# Tuning a minibinder against a Vibrio peptidase domain

The starting design was a 69-residue minibinder directed at a Vibrio protein containing a family C39 cysteine peptidase domain.

Target sequence: IYNKRFKRDFQRAAFLLCVDFGGFSVMRKLGSSVVSPLSGRYVLGGKMRRVVQQDRTGCGLACIAILAGTEYSNVKDRALDLFNLESSDEFYTNASELQKLGQEFNLNVGAKRRVFKGFNALPDLAILAINYRENEDTWHWVVYCRDEGNEFVIDPKKAVKAERRTDFERLAKSTRWFIAVKRT

Starting design: DDDDYDDDDDGGWSHNSRAARLRRLLRRALRDGGSVADAVREFLESDDEEPPISEELLRRTIREVLASA

Here is the predicted structure of the unmutated complex.
Amino acid sequence: IYNKRFKRDFQRAAFLLCVDFGGFSVMRKLGSSVVSPLSGRYVLGGKMRRVVQQDRTGCGLACIAILAGTEYSNVKDRALDLFNLESSDEFYTNASELQKLGQEFNLNVGAKRRVFKGFNALPDLAILAINYRENEDTWHWVVYCRDEGNEFVIDPKKAVKAERRTDFERLAKSTRWFIAVKRT
Amino acid sequence: DDDDYDDDDDGGWSHNSRAARLRRLLRRALRDGGSVADAVREFLESDDEEPPISEELLRRTIREVLASA
């Protein structure tokens, strides 16, 4: 029943790899020694769904929910217990807290944020810190996925209307750190 | 070219912030009759991000919460 859709998604990803994005384009060419195809021919990203954060500072909780394929409320309930929080508290998470919370949902989240060095240097699954404002020490967590012909970001911010973001030039300019993620 | 995800001032929804964690600990201490000094100590002992929170931001956050209490 379906097949053409998978093929189009694969062709789109290959096209994006060939597009010249200034420095990114050059780096992709240099890093494409792994070329082609494919490990991970299956579309994992096709199953990942957006979860919108329900609390003002809940972007980290929502990222865990997106990665785990579960409801925001499930992750919030665990965070309240694990971190001894009340429902009315401001939520925010550092990398260590995301790691501990992710373990509750069988995710292997890296313990430390690392400097973002372009999308070509990211693992296939990561949590990105975007929109860092140094004088306030604030940032926003989003989920990055690269899977066989699909590369996208899921942004849990309520004001974002898109299910998936692919504005990579803008995202690259605003991303400061990433945390690597593996599924167990 | 302003299809905006991030350039707008969105009123603070969706931001992660170390200051938010400190505000939470301070407000809990004030509400429960606890020690502000203990709340600050708890925050500093659990803050393992690099770079460390700046002293300026730490002091500003404490001042703002106490002024609003």
């Amino acid at each position: 029943i379906y097949n053409k859709r998978f093929k189009r998604d694969f062709q789109r990803a290959a096209f994006l790899l060939c597009v010249d994005f200034g420095g990114f384009s050059v780096m992709r060419k240099l890093g494409s020694s792994v070329v082609s195809p494919l490990s991970g021919r299956y579309v994992l990203g096709g199953k990942m769904r957006r979860v919108v954060q329900q609390d003002r500072t809940g972007c980290g909780l929502a990222c865990i929910a997106i990665l785990a394929g579960t409801e925001y409320s499930n992750v919030k309930d665990r965070a309240l217990d694990l971190f001894n929080l009340e429902s009315s508290d401001e939520f925010y998470t550092n990398a260590s807290e995301l790691q501990k919370l992710g373990q509750e949902f069988n995710l292997n989240v890296g313990a430390k944020r690392r400097v973002f060095k372009g999308f070509n240097a990211l693992p296939d699954l990561a949590i990105l810190a975007i929109n860092y404002r140094e004088n306030e020490d604030t940032w926003h967590w989003v989920v990055y996925c690269r899977d066989e012909g699909n590369e996208f970001v899921i942004d849990p911010k309520k004001a974002v209307k898109a299910e998936r973001r692919t504005d990579f030039e803008r995202l690259a300019k605003s991303t400061r750190w990433f945390i690597a993620v593996k599924r167990t | 070219d302003d299809d905006d995800y991030d350039d707008d001032d969105d009123g603070g929804w969706s931001h992660n912030s170390r200051a938010a964690r400190l505000r939470r600990l301070l407000r809990r201490a004030l509400r429960d009759g606890g020690s502000v000094a203990d709340a600050v100590r708890e925050f500093l002992e659990s803050d393992d991000e690099e770079p460390p929170i700046s002293e300026e931001l730490l002091r500003r956050t404490i001042r703002e919460v106490l002024a609003s209490a």

The binder's long, acidic N-terminal loop lay across the target, placing Y5 against target V160, R165 and D167, and N16 among target Y92, W139 and W141. Its arginine-rich first helix faced the acidic target residues E86, D89, E90 and E97, while E49, in a later loop, paired with target R113.

All structures and effects on binding were computed, not measured. Each mutant was compared with the reference, meaning the best design up to that point. Target residues are always labelled as such, and all others belong to the binder.

## 1. N16→S

Applied to the starting design, N16→S was predicted to disfavor binding. N16 had nestled among three target aromatic rings and hydrogen-bonded to the backbones of target T93 and W139. The mutant could not be placed reliably on the target, so its contacts were unknown. Serine is also polar, but may have been too short to fill the site and reach target T93.

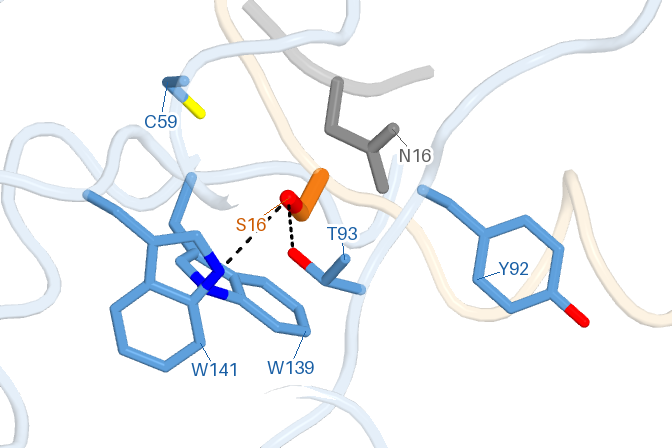
N16→S, with the old side chain in gray, the new one in orange, and target C59, Y92, T93, W139 and W141 in blue. In every panel, a dashed line is a polar contact in that particular model; only those that persist from model to model count as bonds in the text.

## 2. R23→P

The predicted effect of R23→P on binding was negative. R23, in the first helix, had formed a salt bridge with target E90, and no trustworthy complex emerged for the mutant. Proline removes both the charge and a backbone hydrogen-bond donor, so damage to the helix may have mattered as much as the missing bridge.

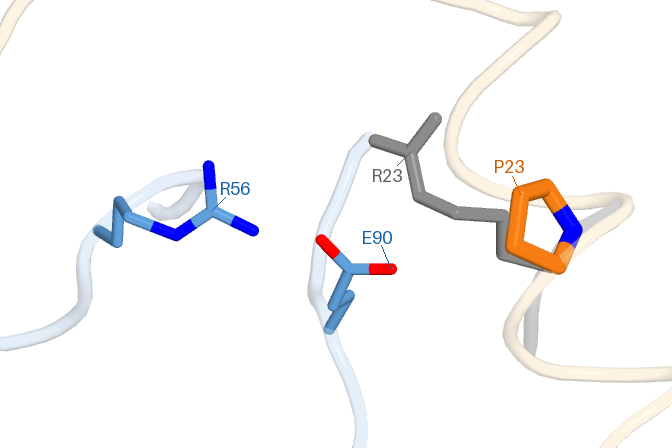
R23→P laid onto the reference pose, with target R56 and E90.

## 3. Y5→W/N16→L

For the Y5→W/N16→L mutant, binding was expected to be weaker than the reference's. Its position on the target was uncertain. Tryptophan enlarged a ring that had rested on target V160, R165 and D167, while leucine roughly kept asparagine's size but lacked its hydrogen-bonding amide. Either loop mutation could have been responsible.

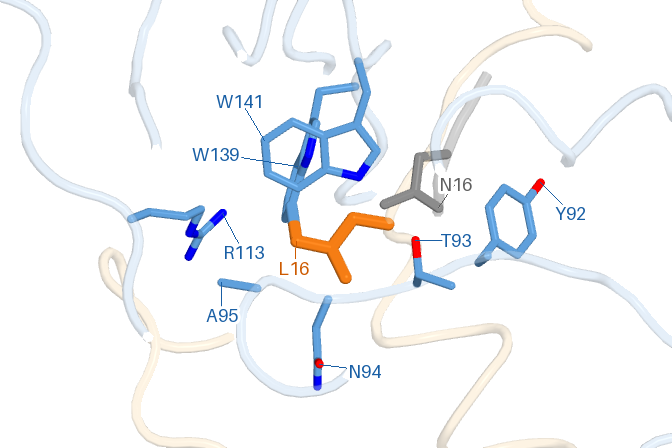
N16→L near target Y92, T93, N94, W139 and W141.

## 4. D1→R/N16→E/S17→N/R21→H

Modelling suggested that D1→R/N16→E/S17→N/R21→H left affinity lower than before. D1 and S17 had only grazed the target, whereas N16 had occupied the aromatic site and R21 had leaned on target Y92 while pairing with target E97. No dependable binding geometry was found. Placing a charge among the rings and shortening R21 were both plausible costs, but could not be separated.

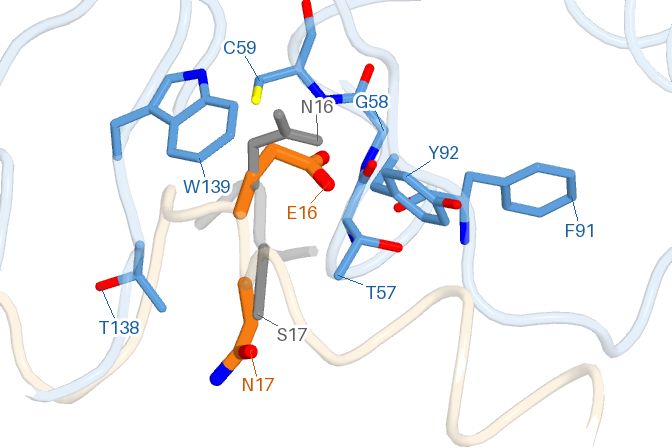
N16→E/S17→N laid onto the reference pose, near target T57, C59, Y92, T138 and W139.

## 5. S17→D/R24→Y

Applied to the reference, S17→D/R24→Y was predicted to favor binding. In the loop, D17 settled against target T138, which serine had only brushed. In the first helix, Y24 kept arginine's contact with target L85 and traded those with target D89 and E90 for packing against target E86.

Nearby, R18 gained a backbone hydrogen bond with target D137, and R21 bonded to the backbone of target Y92. The pair may therefore have seated the start of the helix better, though neither mutation was tested alone. This mutant became the reference.

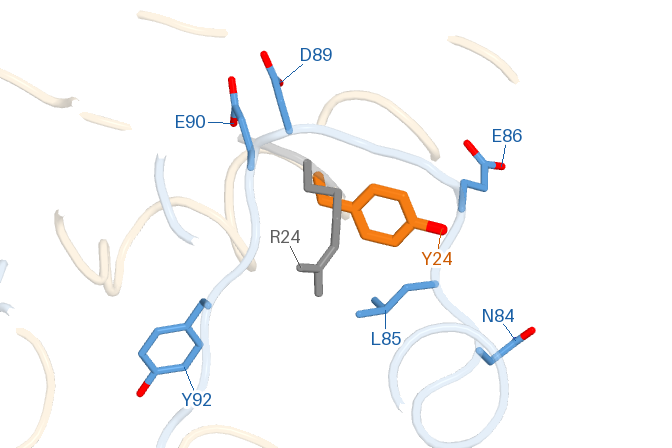
R24→Y beside target L85, E86, D89 and E90.

## 6. A20→F/R23→Y

The computed effect of A20→F/R23→Y on binding was strongly negative. Both helix positions had faced target E90, A20 through close packing and R23 through a salt bridge. The mutant had no reliable placement. Two bulky rings may have crowded this acidic patch while removing a complementary charge.

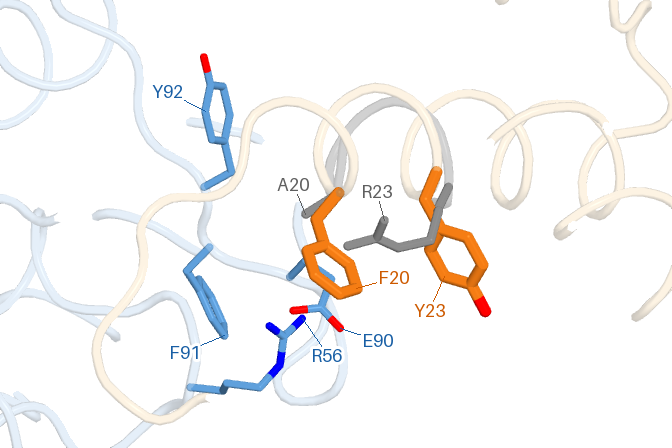
A20→F/R23→Y with target R56, E90, F91 and Y92.

## 7. S14→Y/H15→Q/N16→S/R21→L

For S14→Y/H15→Q/N16→S/R21→L, binding was expected to be far weaker than the reference's. Residues 14 to 16 had been hydrogen-bonded to target R56, H140, T93 and W139, and R21 had engaged target Y92 and E97. The mutant's contacts could not be established. N16→S had already been unfavorable alone, but its share of this larger loss was unknown.

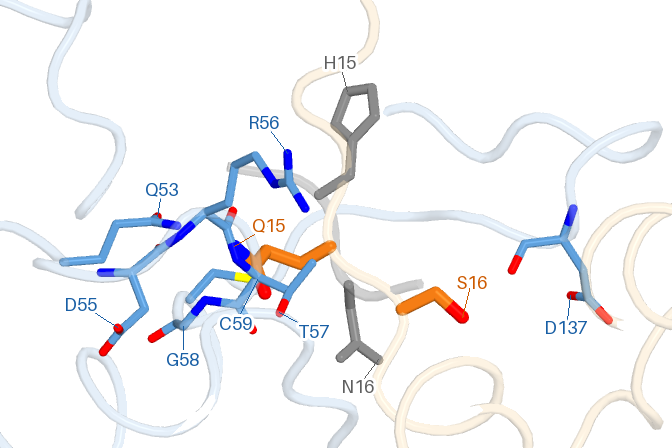
H15→Q/N16→S laid onto the reference pose, near target Q53, R56, C59 and D137.

## 8. D7→S/D17→V/D48→T/P51→M

Modelling suggested that D7→S/D17→V/D48→T/P51→M left affinity much lower than before. Among these loop residues, D7 had bonded to target N131 and paired with target K157, D17 had rested on target T138, and D48 had bonded to target S96. P51 had scarcely reached target R113. No convincing complex resulted, perhaps because removing three aspartates weakened several separate attachments at once.

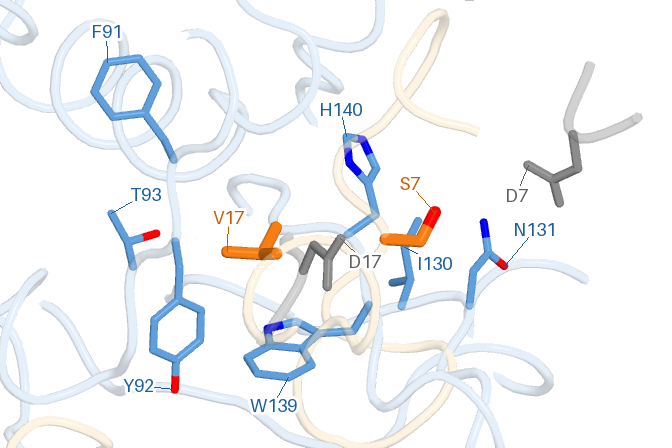
D7→S/D17→V laid onto the reference pose, near target Y92, N131, W139 and H140.

## 9. H15→R

Applied to the reference, H15→R was predicted to favor binding strongly. Histidine had touched target T138 and shared a backbone hydrogen bond with target R56. Arginine gave up that bond but bonded to the backbones of target N131 and T138 and to the latter's side chain, while packing against both residues and target R133.

Its length and multiple hydrogen-bond donors apparently outweighed the nearby positive charge of target R133. D8 also gained a salt bridge to that residue, possibly easing the repulsion, while D9 paired with target K157 and W13 reached target Q54. H15→R was carried forward.

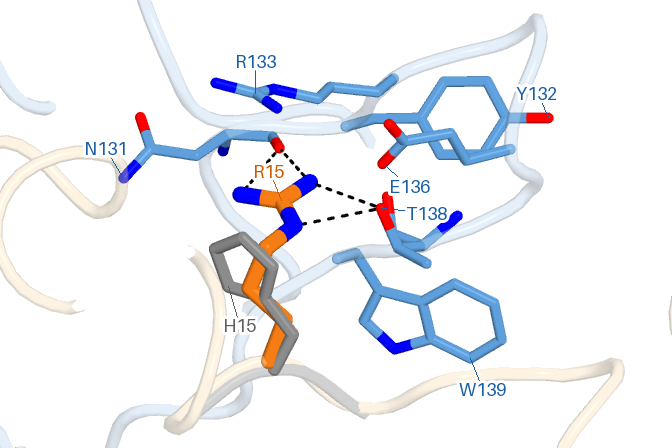
H15→R among target N131, R133, T138 and W139.

## 10. S14→D

The predicted effect of S14→D on binding was negative. Aspartate preserved the loop's backbone hydrogen bonds to target Q53 and H140 and lay against target Q53 and K157, but formed no salt bridge. Although Y5 gained contact with target A162, the bridges from D8 to target R133 and from D9 to target K157 disappeared. An extra charge may have unsettled an already acidic loop, and the reference kept its serine.

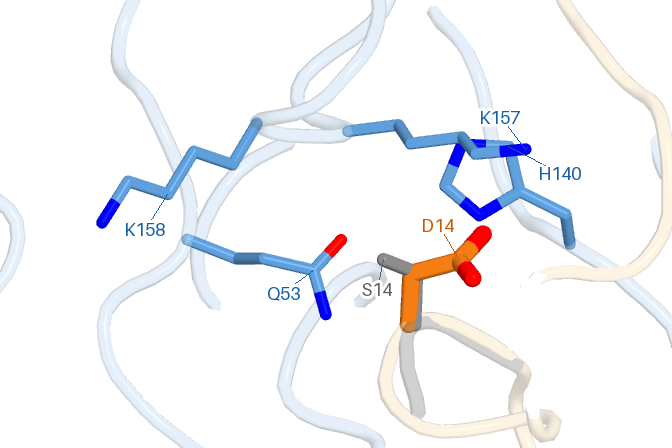
S14→D with target Q53, H140, K157 and K158.

## 11. Y5→W/R31→K

For Y5→W/R31→K, binding was expected to be weaker than the reference's. W5 touched the same target residues as tyrosine, so the larger ring found no new partner. K31 kept its positive charge yet lost the salt bridge to target E86, perhaps through its shorter reach. D9 also parted from target K157, and Y24 from target L85. Neither mutation could be blamed individually.

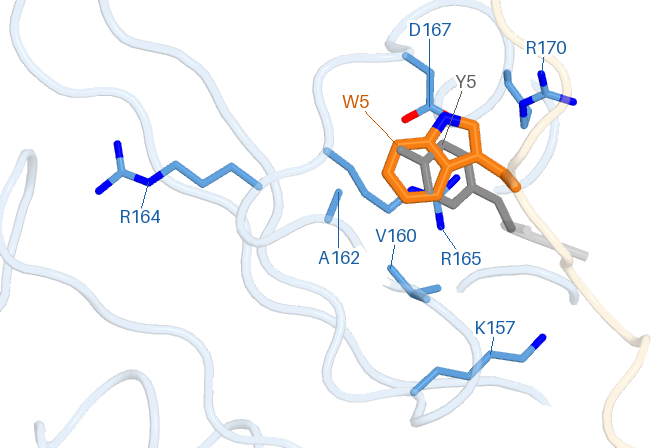
Y5→W beside target V160, R165, D167 and R170.

## 12. D4→Q/D8→T/S14→D/L58→M

Modelling suggested that D4→Q/D8→T/S14→D/L58→M left affinity higher than before. Where D4 had hardly engaged, Q4 formed backbone hydrogen bonds with target K161 and A162. Y5 shifted from target V160 and R170 toward target A162 and T166. T8 gave up the bridge to target R133, and D14 replaced D9 as a salt-bridge partner of target K157. Position 58, in the third helix, made no lasting contact before or after.

S14→D had been unfavorable alone, so removing two other acidic residues may have helped the loop accommodate it, or the other mutations may simply have outweighed its cost. All four entered the reference.

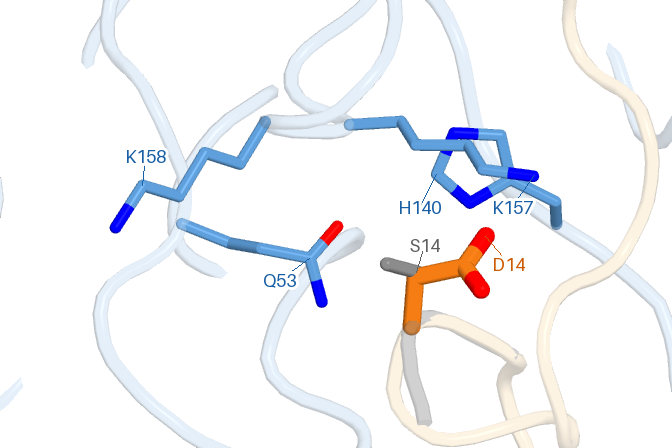
S14→D in the four-mutation design, with target Q53, H140, K157 and K158.

## 13. R21→L

Applied to the reference, R21→L was predicted to disfavor binding sharply. R21 had lain against target Y92, bonded to its backbone and formed a salt bridge with target E97. With leucine, the binder could no longer be positioned with confidence. Since leucine suits a helix well, the loss more likely reflected arginine's missing reach, charge and hydrogen bonding.

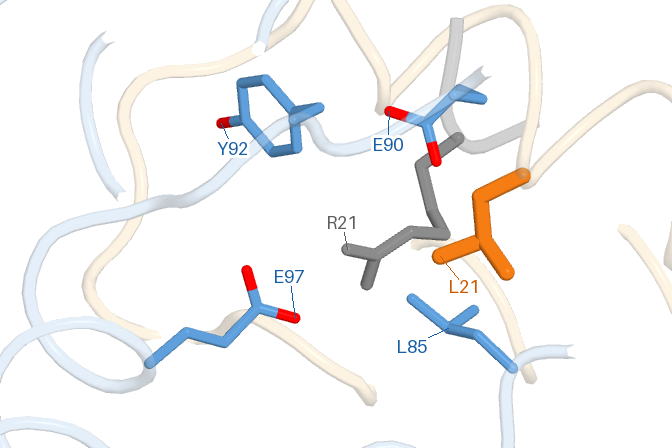
R21→L laid onto the reference pose, with target L85, E90, Y92 and E97.

## 14. T8→A/R15→E/R31→E/P51→A

The computed effect of T8→A/R15→E/R31→E/P51→A on binding was strongly negative. The bound arrangement was unresolved, but T8 and P51 had been marginal contacts, making the charge reversals the likelier causes. Glutamate could not donate R15's side-chain hydrogen bonds to target N131 and T138, and at position 31 it would tend to repel target E86.

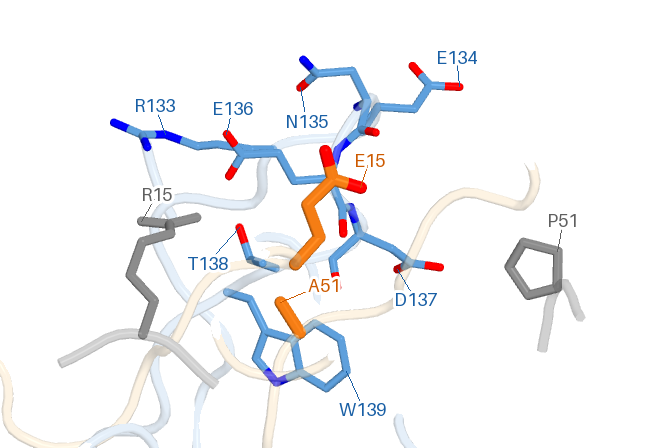
R15→E/P51→A laid onto the reference pose, near target R133, E136, D137 and T138.

## 15. N16→H/E49→P

For N16→H/E49→P, binding was expected to be much weaker than the reference's. H16 stayed against target W139 and W141 and bonded to target T93 and N94, but lost asparagine's packing with target C59 and Y92. P49 lost all of glutamate's contacts with target N94, A95 and R113, including the salt bridge. Although R15 and Y24 gained contacts, W13 and D14 let go of target Q53, suggesting that the disturbance spread along the loop.

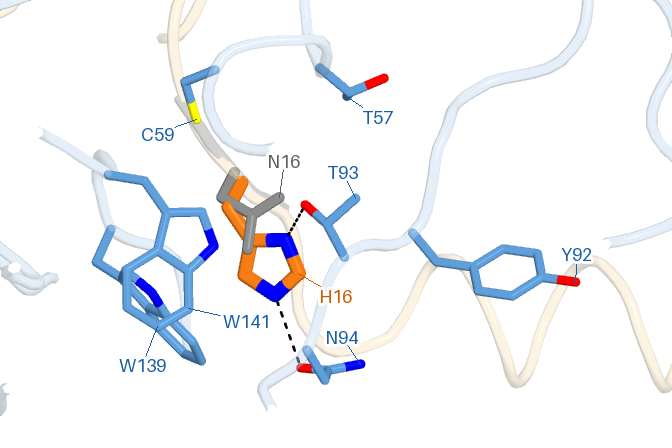
N16→H among target C59, Y92, T93, N94, W139 and W141.

## 16. D2→Q/D17→T

Modelling suggested that D2→Q/D17→T left affinity far lower than before. Position 2 had no stable contact in either form. T17 still rested on target T138 and added a hydrogen bond to the backbone of target D137. However, R15 lost its bond to the backbone of target T138, and R18 lost its backbone bond with target D137 and its packing against target W139. The local gain seemed to come at the neighbors' expense.

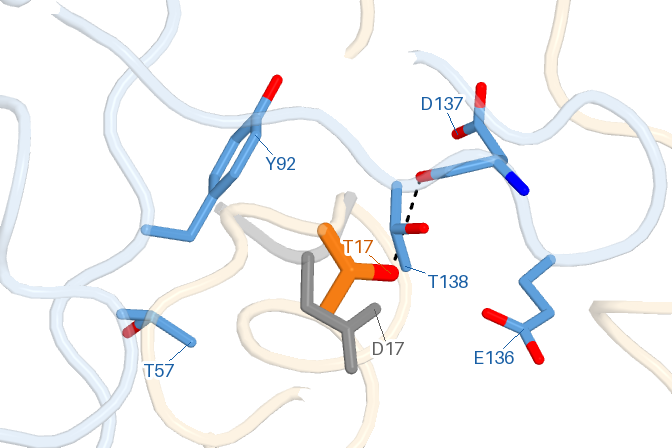
D17→T near target Y92, E136, D137 and T138.

## What the predictions favor

The best design was mutant 12, which carried D4→Q/D8→T/S14→D/H15→R/S17→D/R24→Y/L58→M and was predicted to bind far better than the start.

Final design: DDDQYDDTDDGGWDRNDRAARLRYLLRRALRDGGSVADAVREFLESDDEEPPISEELMRRTIREVLASA

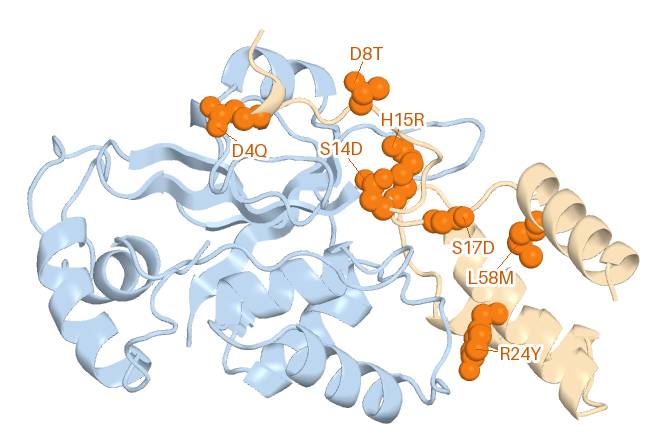
The final complex, with the target in pale blue, the binder in pale orange, and side chains that differ from the start as orange spheres.

The predictions favored a binder anchored by loop residues 13 to 17 and the adjoining helix. Single mutations gave the clearest preferences: a long hydrogen-bond donor, arginine, at 15 for target N131 and T138; a compact amide, asparagine, at 16 among the target's aromatic rings; and arginine at 21 for target Y92 and E97.

Combined mutations gave more tentative support to aspartate at 17, a small residue at 20, tyrosine at 5 and 24, arginine at 31 opposite target E86, and glutamate at 49 opposite target R113. Aspartate at 14 was accepted only in a combination that also removed acidic residues at 4 and 8.

The changes to avoid were replacing N16 or R21, putting proline in the first helix, and probably crowding target E90 with aromatic rings or reversing the charges at 15 and 31. Throughout, a new contact had to be weighed against what it cost the surrounding hydrogen bonds and salt bridges.